# Editing a nanobody against thymidylate kinase

This site on thymidylate kinase from Cellvibrionales poses a mixed chemical problem. A loop presents a leucine and a tryptophan, whose oily surfaces gain from being covered. Beside them, strands carry threonine, aspartate and histidine, polar residues that are costly to strip of water unless a partner replaces their hydrogen bonds.

Target sequence: MDLSHMRTLYEIGRITDVMAVADNKDGSWHIDCHDLWGRTLHLTTTTGDACHFTSLDAASEAAHDIGFKEIHIVEH

Starting nanobody: QLQLVESGGGLVQAGGSMRLSCAASGSISGYVMGWHRQAPGKQRELVAAIKGGGQADDDSVKGRFTISRDNTKNTVYLQMNSLKVEDTAVYYCARRPRGYSGPTYWGQGTQVTVSS

This is the structural model for those sequences.
Amino acid sequence: MDLSHMRTLYEIGRITDVMAVADNKDGSWHIDCHDLWGRTLHLTTTTGDACHFTSLDAASEAAHDIGFKEIHIVEH
Amino acid sequence: QLQLVESGGGLVQAGGSMRLSCAASGSISGYVMGWHRQAPGKQRELVAAIKGGGQADDDSVKGRFTISRDNTKNTVYLQMNSLKVEDTAVYYCARRPRGYSGPTYWGQGTQVTVSS
């Protein structure tokens, strides 16, 4: 799900939590959200490719762009 | 330890209405609250969920059930309208954990029986 769709879901109250998840062994990060049903939604590009961020700061900016004020950090 | 206590269940005619209540012993603010049901011989299923400014119901109840909450009373409600015999189940209140940490808390359940 791309950032524009996640922003819409945030605005209508359909996503609940955002997690910045460390990718194994390369120092990159990805963004997951939970929906009201407890499903995990993965942040993607507009073409459906996985979004990878080179830092936690970049991942945090994407979470704030969706609309979240707090993020859960997940490290492996 | 959080406790959740459901009430308001019982016998109702098909086409009727019923409201369930779930009293929490602690804060529900900032958590996803849900109503689940389990019919005989079936798996427990989520039928409605609420957090902050957003709520949803399952397609199986399509607009007949409305979840709401009163944060001042730490109470969650399920308004059930246009009840059908297939809505007969034990109804459970749940508080879902935030992020990836912590358990789901469950109530003991309340029986709802819909007669034809």

Every structure and outcome here reflects a computer model's picture of the interface, not a laboratory measurement. Residues are numbered sequentially along each chain, without an antibody numbering scheme.

At the start, binder residues L46, A49, A56 and D58 surround target W37, while binder V32 and K51 lie against target T16. From CDR3, the third binding loop, R96 hydrogen-bonds to the backbone of target D35 and L36, and binder Y100 rests on the strands.

## A to L at position 49

Predicted engagement of the target wanes relative to the starting design. Binder A49, in CDR2, sits against target L36 and W37. With leucine, the nanobody cannot be placed reliably, so its new contacts are unknown. A plausible reading is that alanine's methyl group already fills the available space.

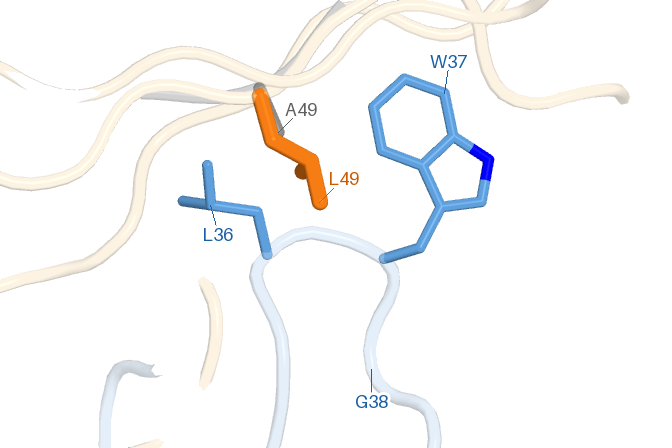
A to L at position 49, overlaid on the earlier pose near target L36 and W37, with the old side chain gray, the new one orange and target residues blue. In every panel, a dashed line is a polar contact in that particular model; the discussion ignores those that don't recur across predictions.

## Y to L at position 100

In the model, this edit makes the binder less sticky toward the target. Binder Y100 lies against target M19, H34 and V74 and hydrogen-bonds to target D32. The mutant has no dependable pose. Leucine is hydrophobic but lacks both the flat ring and the hydroxyl, either of which may matter here.

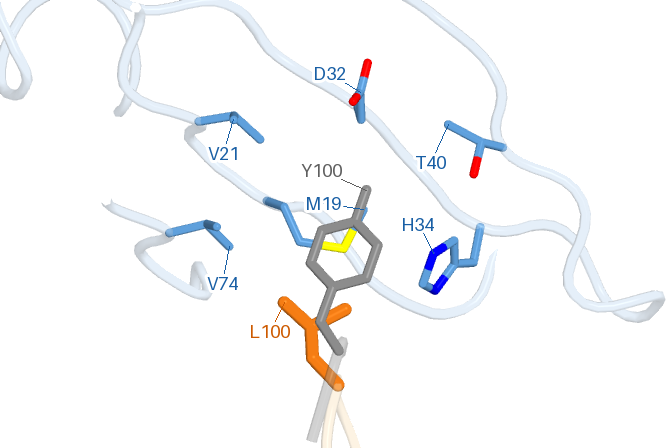
Y to L at position 100, with target M19, D32, H34 and V74.

## D to T at position 57

The sequence containing this edit is predicted to bind more tightly. Binder position 57, in CDR2, only grazes target W37 with either side chain, so its contacts do not explain the gain. Removing a charge or adding a strand-friendly residue may help indirectly. T57 is carried forward in the best design so far.

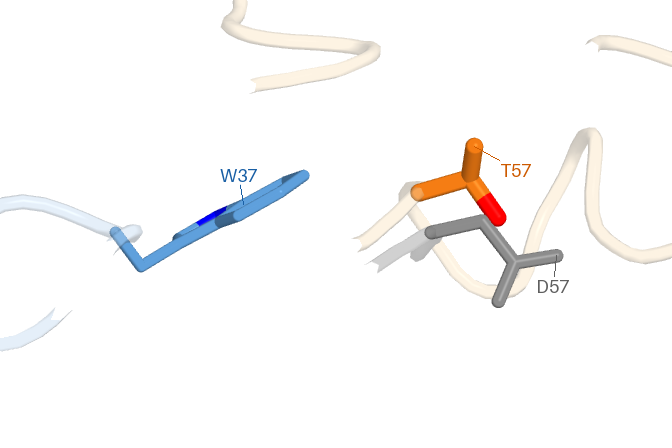
D to T at position 57, beside target W37.

## I to F at position 50 and G to L at position 99

This mutant shows far poorer predicted binding. Binder I50 hardly reaches target L36, while the backbone of binder G99 hydrogen-bonds to target D17. No trustworthy arrangement emerges after the edits. Glycine may allow a CDR3 bend that leucine resists, but neither edit can be blamed alone.

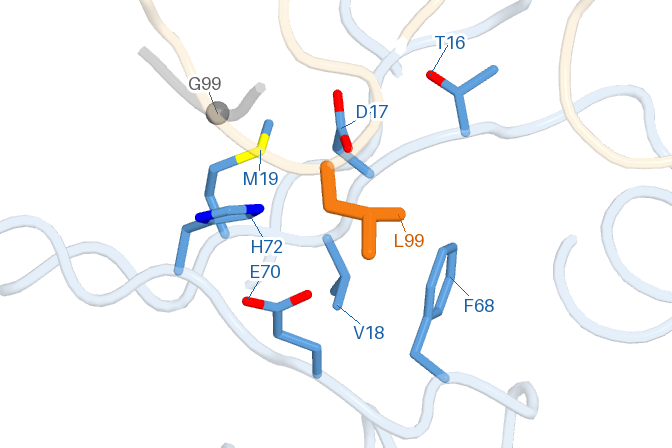
G to L at position 99, overlaid on the earlier pose near target D17, M19 and H72.

## Y to M at position 100

Modelled binding worsens sharply. The ring packing of binder Y100 and its hydrogen bond to target D32 give way to an uncertain placement. Methionine is more flexible than leucine, yet it also loses to tyrosine, suggesting that hydrophobicity alone is not enough.

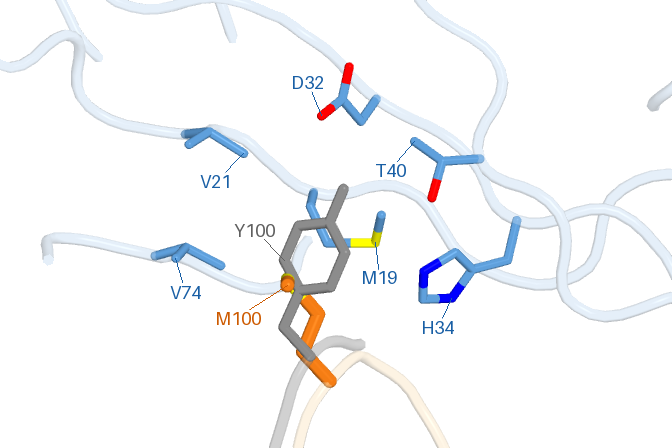
Y to M at position 100, with target M19, D32, H34 and V74.

## K to R at position 51

The mutant is expected to fall short of the best design so far. Binder K51 rests on target T16 and hydrogen-bonds to its backbone, and arginine does the same. These contacts leave the loss unexplained, although arginine's broader tip may fit less comfortably.

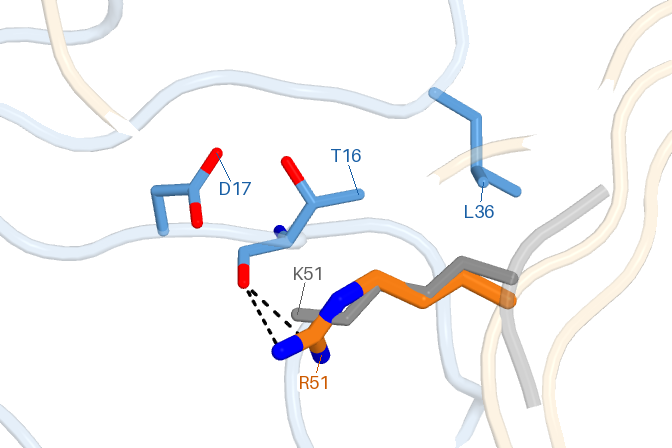
K to R at position 51, with target T16, D17 and L36.

## I to F at position 50 and G to F at position 99

Computed engagement of the target falls steeply. Without a reliable pose, there is no telling whether the backbone bond from binder position 99 to target D17 survives, or the faint touch of position 50 on target L36. Both mutants that replace G99 also contain F50, so the trouble could lie at either position or both.

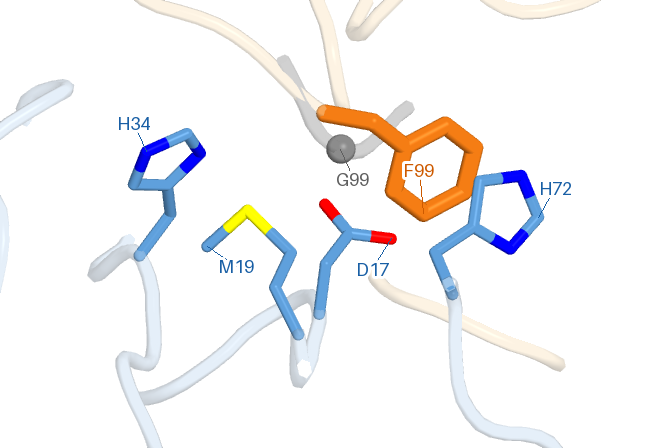
G to F at position 99, with target D17, M19, H34 and H72.

## G to R at position 54 and P to D at position 97

Together, these edits make the binder stickier in the model. Binder G54 only skims target G13 and L36, whereas R54 lies along target I12 and G13 and hydrogen-bonds to the I12 backbone. Arginine suits such a spot, with a long stem for packing and a tip that donates hydrogen bonds. Binder P97 brushes target D17, while D97 makes no lasting contact.

Elsewhere, binder R96 gains a hydrogen bond to target T16 and a salt bridge to target D17. Binder Y100 gives up its packing on target M19 and H34 and its bond to D32, and its backbone now bonds to H34. Either edit could drive the gain, and both are carried forward with T57.

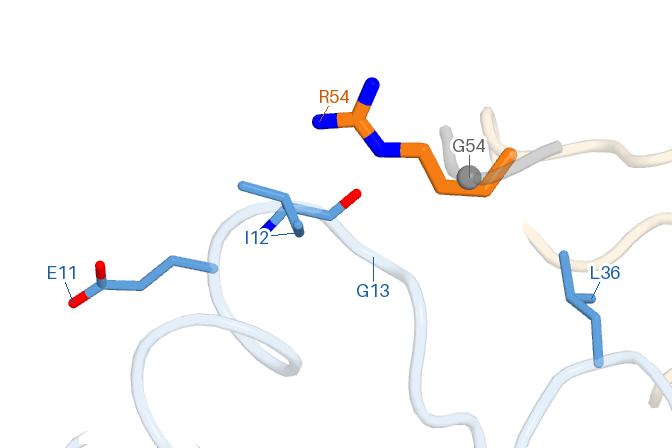
G to R at position 54, with target E11, I12, G13 and L36.

## Y to F at position 100

This sequence is predicted to bind much more loosely than the best design so far, and its placement is unresolved. The edit removes only a hydroxyl. Binder Y100 now holds target H34 through its backbone, as phenylalanine also could, so that contact does not account for the loss. The hydroxyl, missing from leucine and methionine too, may help position the loop.

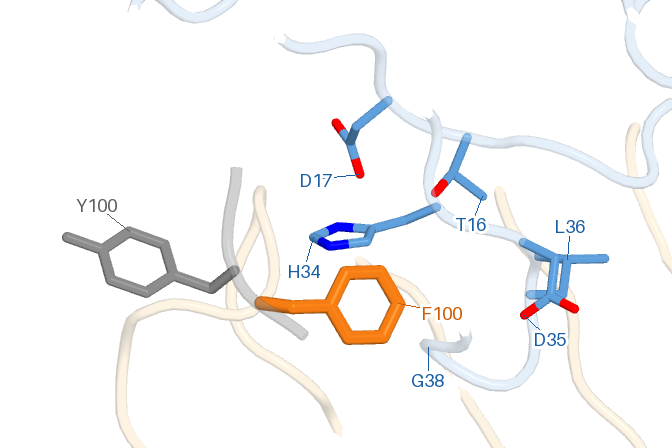
Y to F at position 100, with target D17, H34 and D35.

## R to W at position 98

The tryptophan mutant shows poorer computed binding. At this CDR3 position, both side chains make only glancing contact with target D17, E70 and H72. The edit removes a positive charge near acidic residues and adds a large ring that finds no real packing, probably an unfavorable trade.

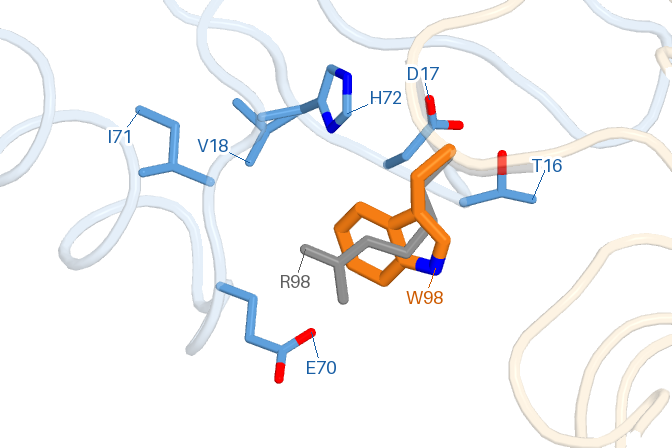
R to W at position 98, with target D17, E70 and H72.

## T to D at position 57 and S to F at position 101

Predicted binding worsens greatly. Binder T57 lightly touches target W37, and binder S101 sits at the fringe of target H34, W37 and G38. The mutant's contacts cannot be assigned with confidence. Restoring D57 undoes an earlier gain, and phenylalanine may crowd the target loop, but their shares of the loss cannot be separated.

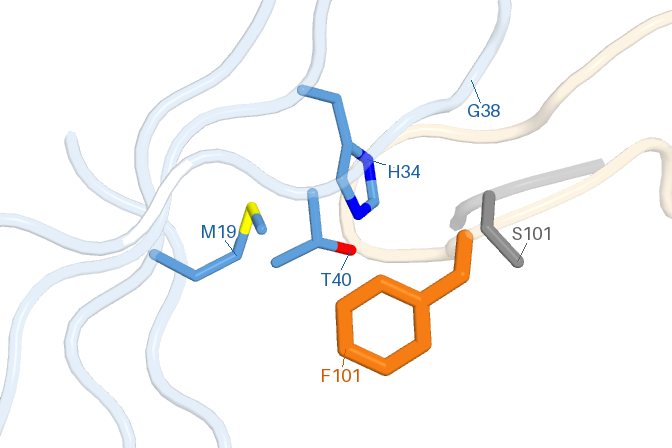
S to F at position 101, with target M19, H34, G38 and T40.

## K to T at position 51 and R to L at position 96

The mutant is expected to fall far short of the best design so far. Binder K51 bonds to the backbone of target T16, while binder R96 ties together target T16, D17 and the backbone of D35 and L36. The edited nanobody finds no convincing pose. Threonine may be too short to replace lysine, and leucine's side chain offers neither charge nor hydrogen bonds, so both edits could contribute.

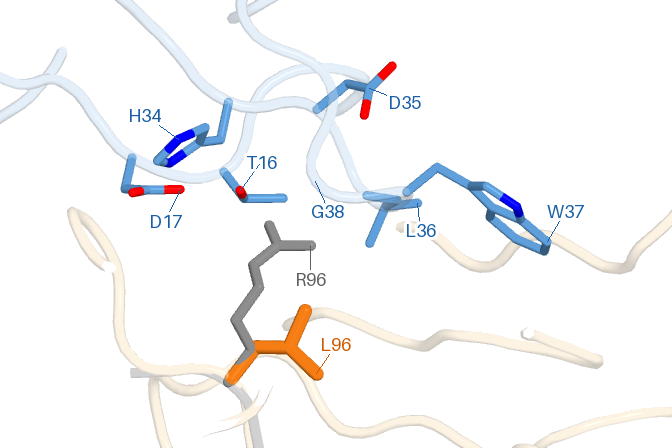
R to L at position 96, overlaid on the earlier pose near target T16, D17, D35 and L36.

## R to K at position 98

Modelled engagement persists about unchanged. Binder R98 hovers at the edge of target D17, E70 and H72, whereas K98 forms a salt bridge with E70. The cost of pulling water away from both charges may cancel their attraction. The edit is not carried forward.

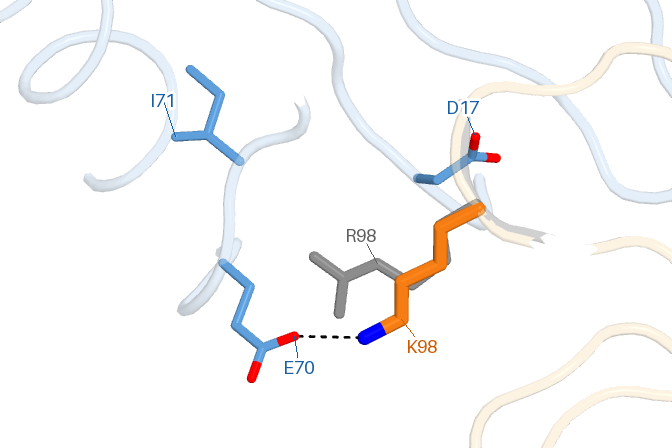
R to K at position 98, with target D17, E70 and I71.

## R to I at position 54 and R to I at position 96

These edits leave the binder far less sticky in the prediction, with no well-defined pose. Isoleucine's side chain can reproduce neither the bond from binder R54 to the target I12 backbone nor the polar network of binder R96. Both mutants lacking R96 fare very badly, which hints at its importance, though each carries a second edit.

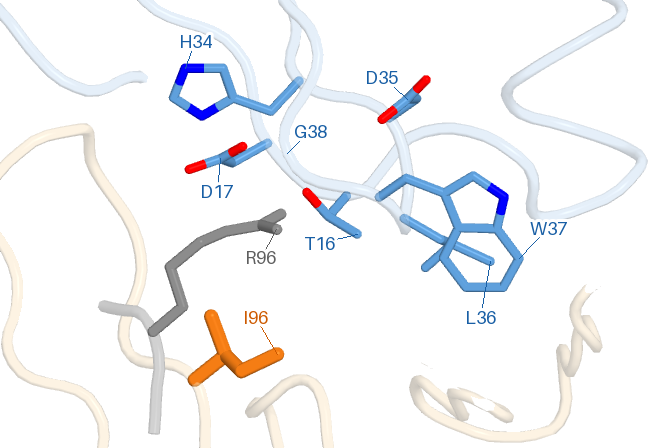
R to I at position 96, with target T16, D17, D35 and L36.

## S to N at position 101

The asparagine-containing sequence is predicted to bind much more loosely. Binder S101 scarcely meets target H34, W37 and G38, while N101 settles against H34. That closer contact does not explain the loss. A larger side chain may strain CDR3, which would also fit the mutant containing F101.

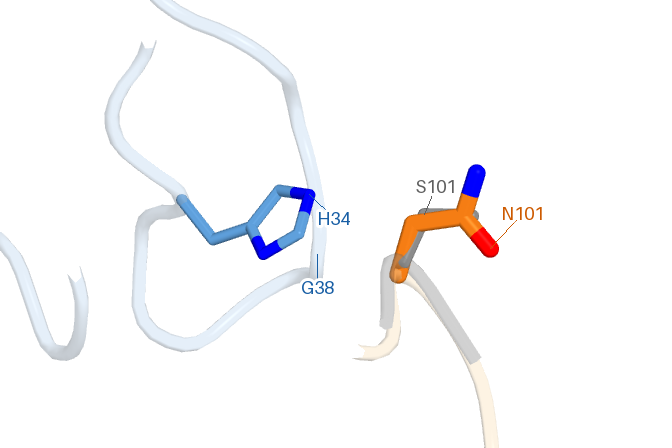
S to N at position 101, with target H34 and G38.

## R to P at position 98

The proline mutant shows better predicted binding. Where binder R98 only grazes target D17, E70 and H72, P98 nestles against D17 and H72. Its compact ring also restricts the backbone and may steady CDR3 in a way that arginine, lysine and tryptophan cannot. P98 is kept.

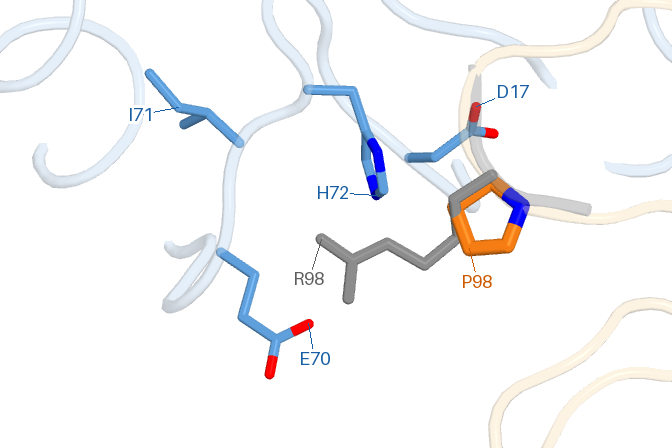
R to P at position 98, with target D17, E70 and H72.

## The resulting design

The best design overall combines G to R at position 54, D to T at position 57, P to D at position 97 and R to P at position 98. It is predicted to bind far better than the start, with moderate confidence in the modelled interface.

Final sequence: QLQLVESGGGLVQAGGSMRLSCAASGSISGYVMGWHRQAPGKQRELVAAIKGGRQATDDSVKGRFTISRDNTKNTVYLQMNSLKVEDTAVYYCARRDPGYSGPTYWGQGTQVTVSS

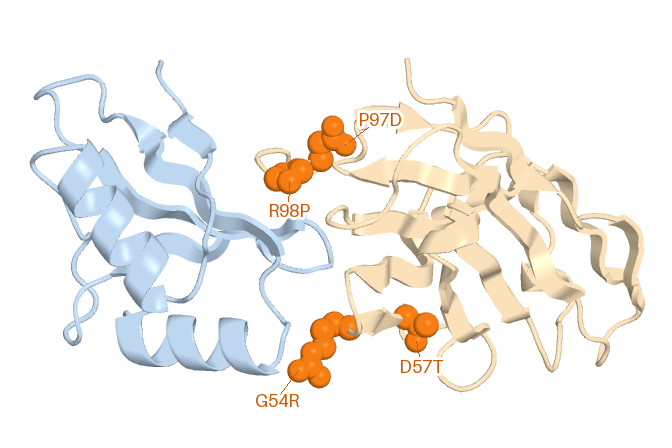
The whole final complex, with the target pale blue, the binder pale orange and side chains that differ from the start as orange spheres.

## What this target wants from a binder

The predictions favor a close fit around target W37, supplied by binder L46, A49, A56 and D58, with small alanine preferred over leucine at 49. Binder V32 covers target T16. Long hydrogen-bond donors serve the target's backbone: binder K51 reaches T16, R54 reaches I12, and R96 reaches D35 and L36 while pairing with target D17.

Within the binder, the models also prefer threonine to aspartate at 57, and compact proline at 98, tyrosine at 100 and small serine at 101. The backbones of binder G99 and Y100 bond to target D17 and H34, respectively, and in the final design binder S101 also rests on H34. R54 and D97 are supported only as a pair.

The predictions discourage replacing binder Y100, even with phenylalanine, enlarging positions 49 or 101, and placing arginine at 51 or tryptophan at 98. Paired edits also argue, less specifically, against bulk at 50 and 99 and hydrophobic replacements for R96. An added contact, whether packing or a salt bridge, does not by itself ensure better predicted binding.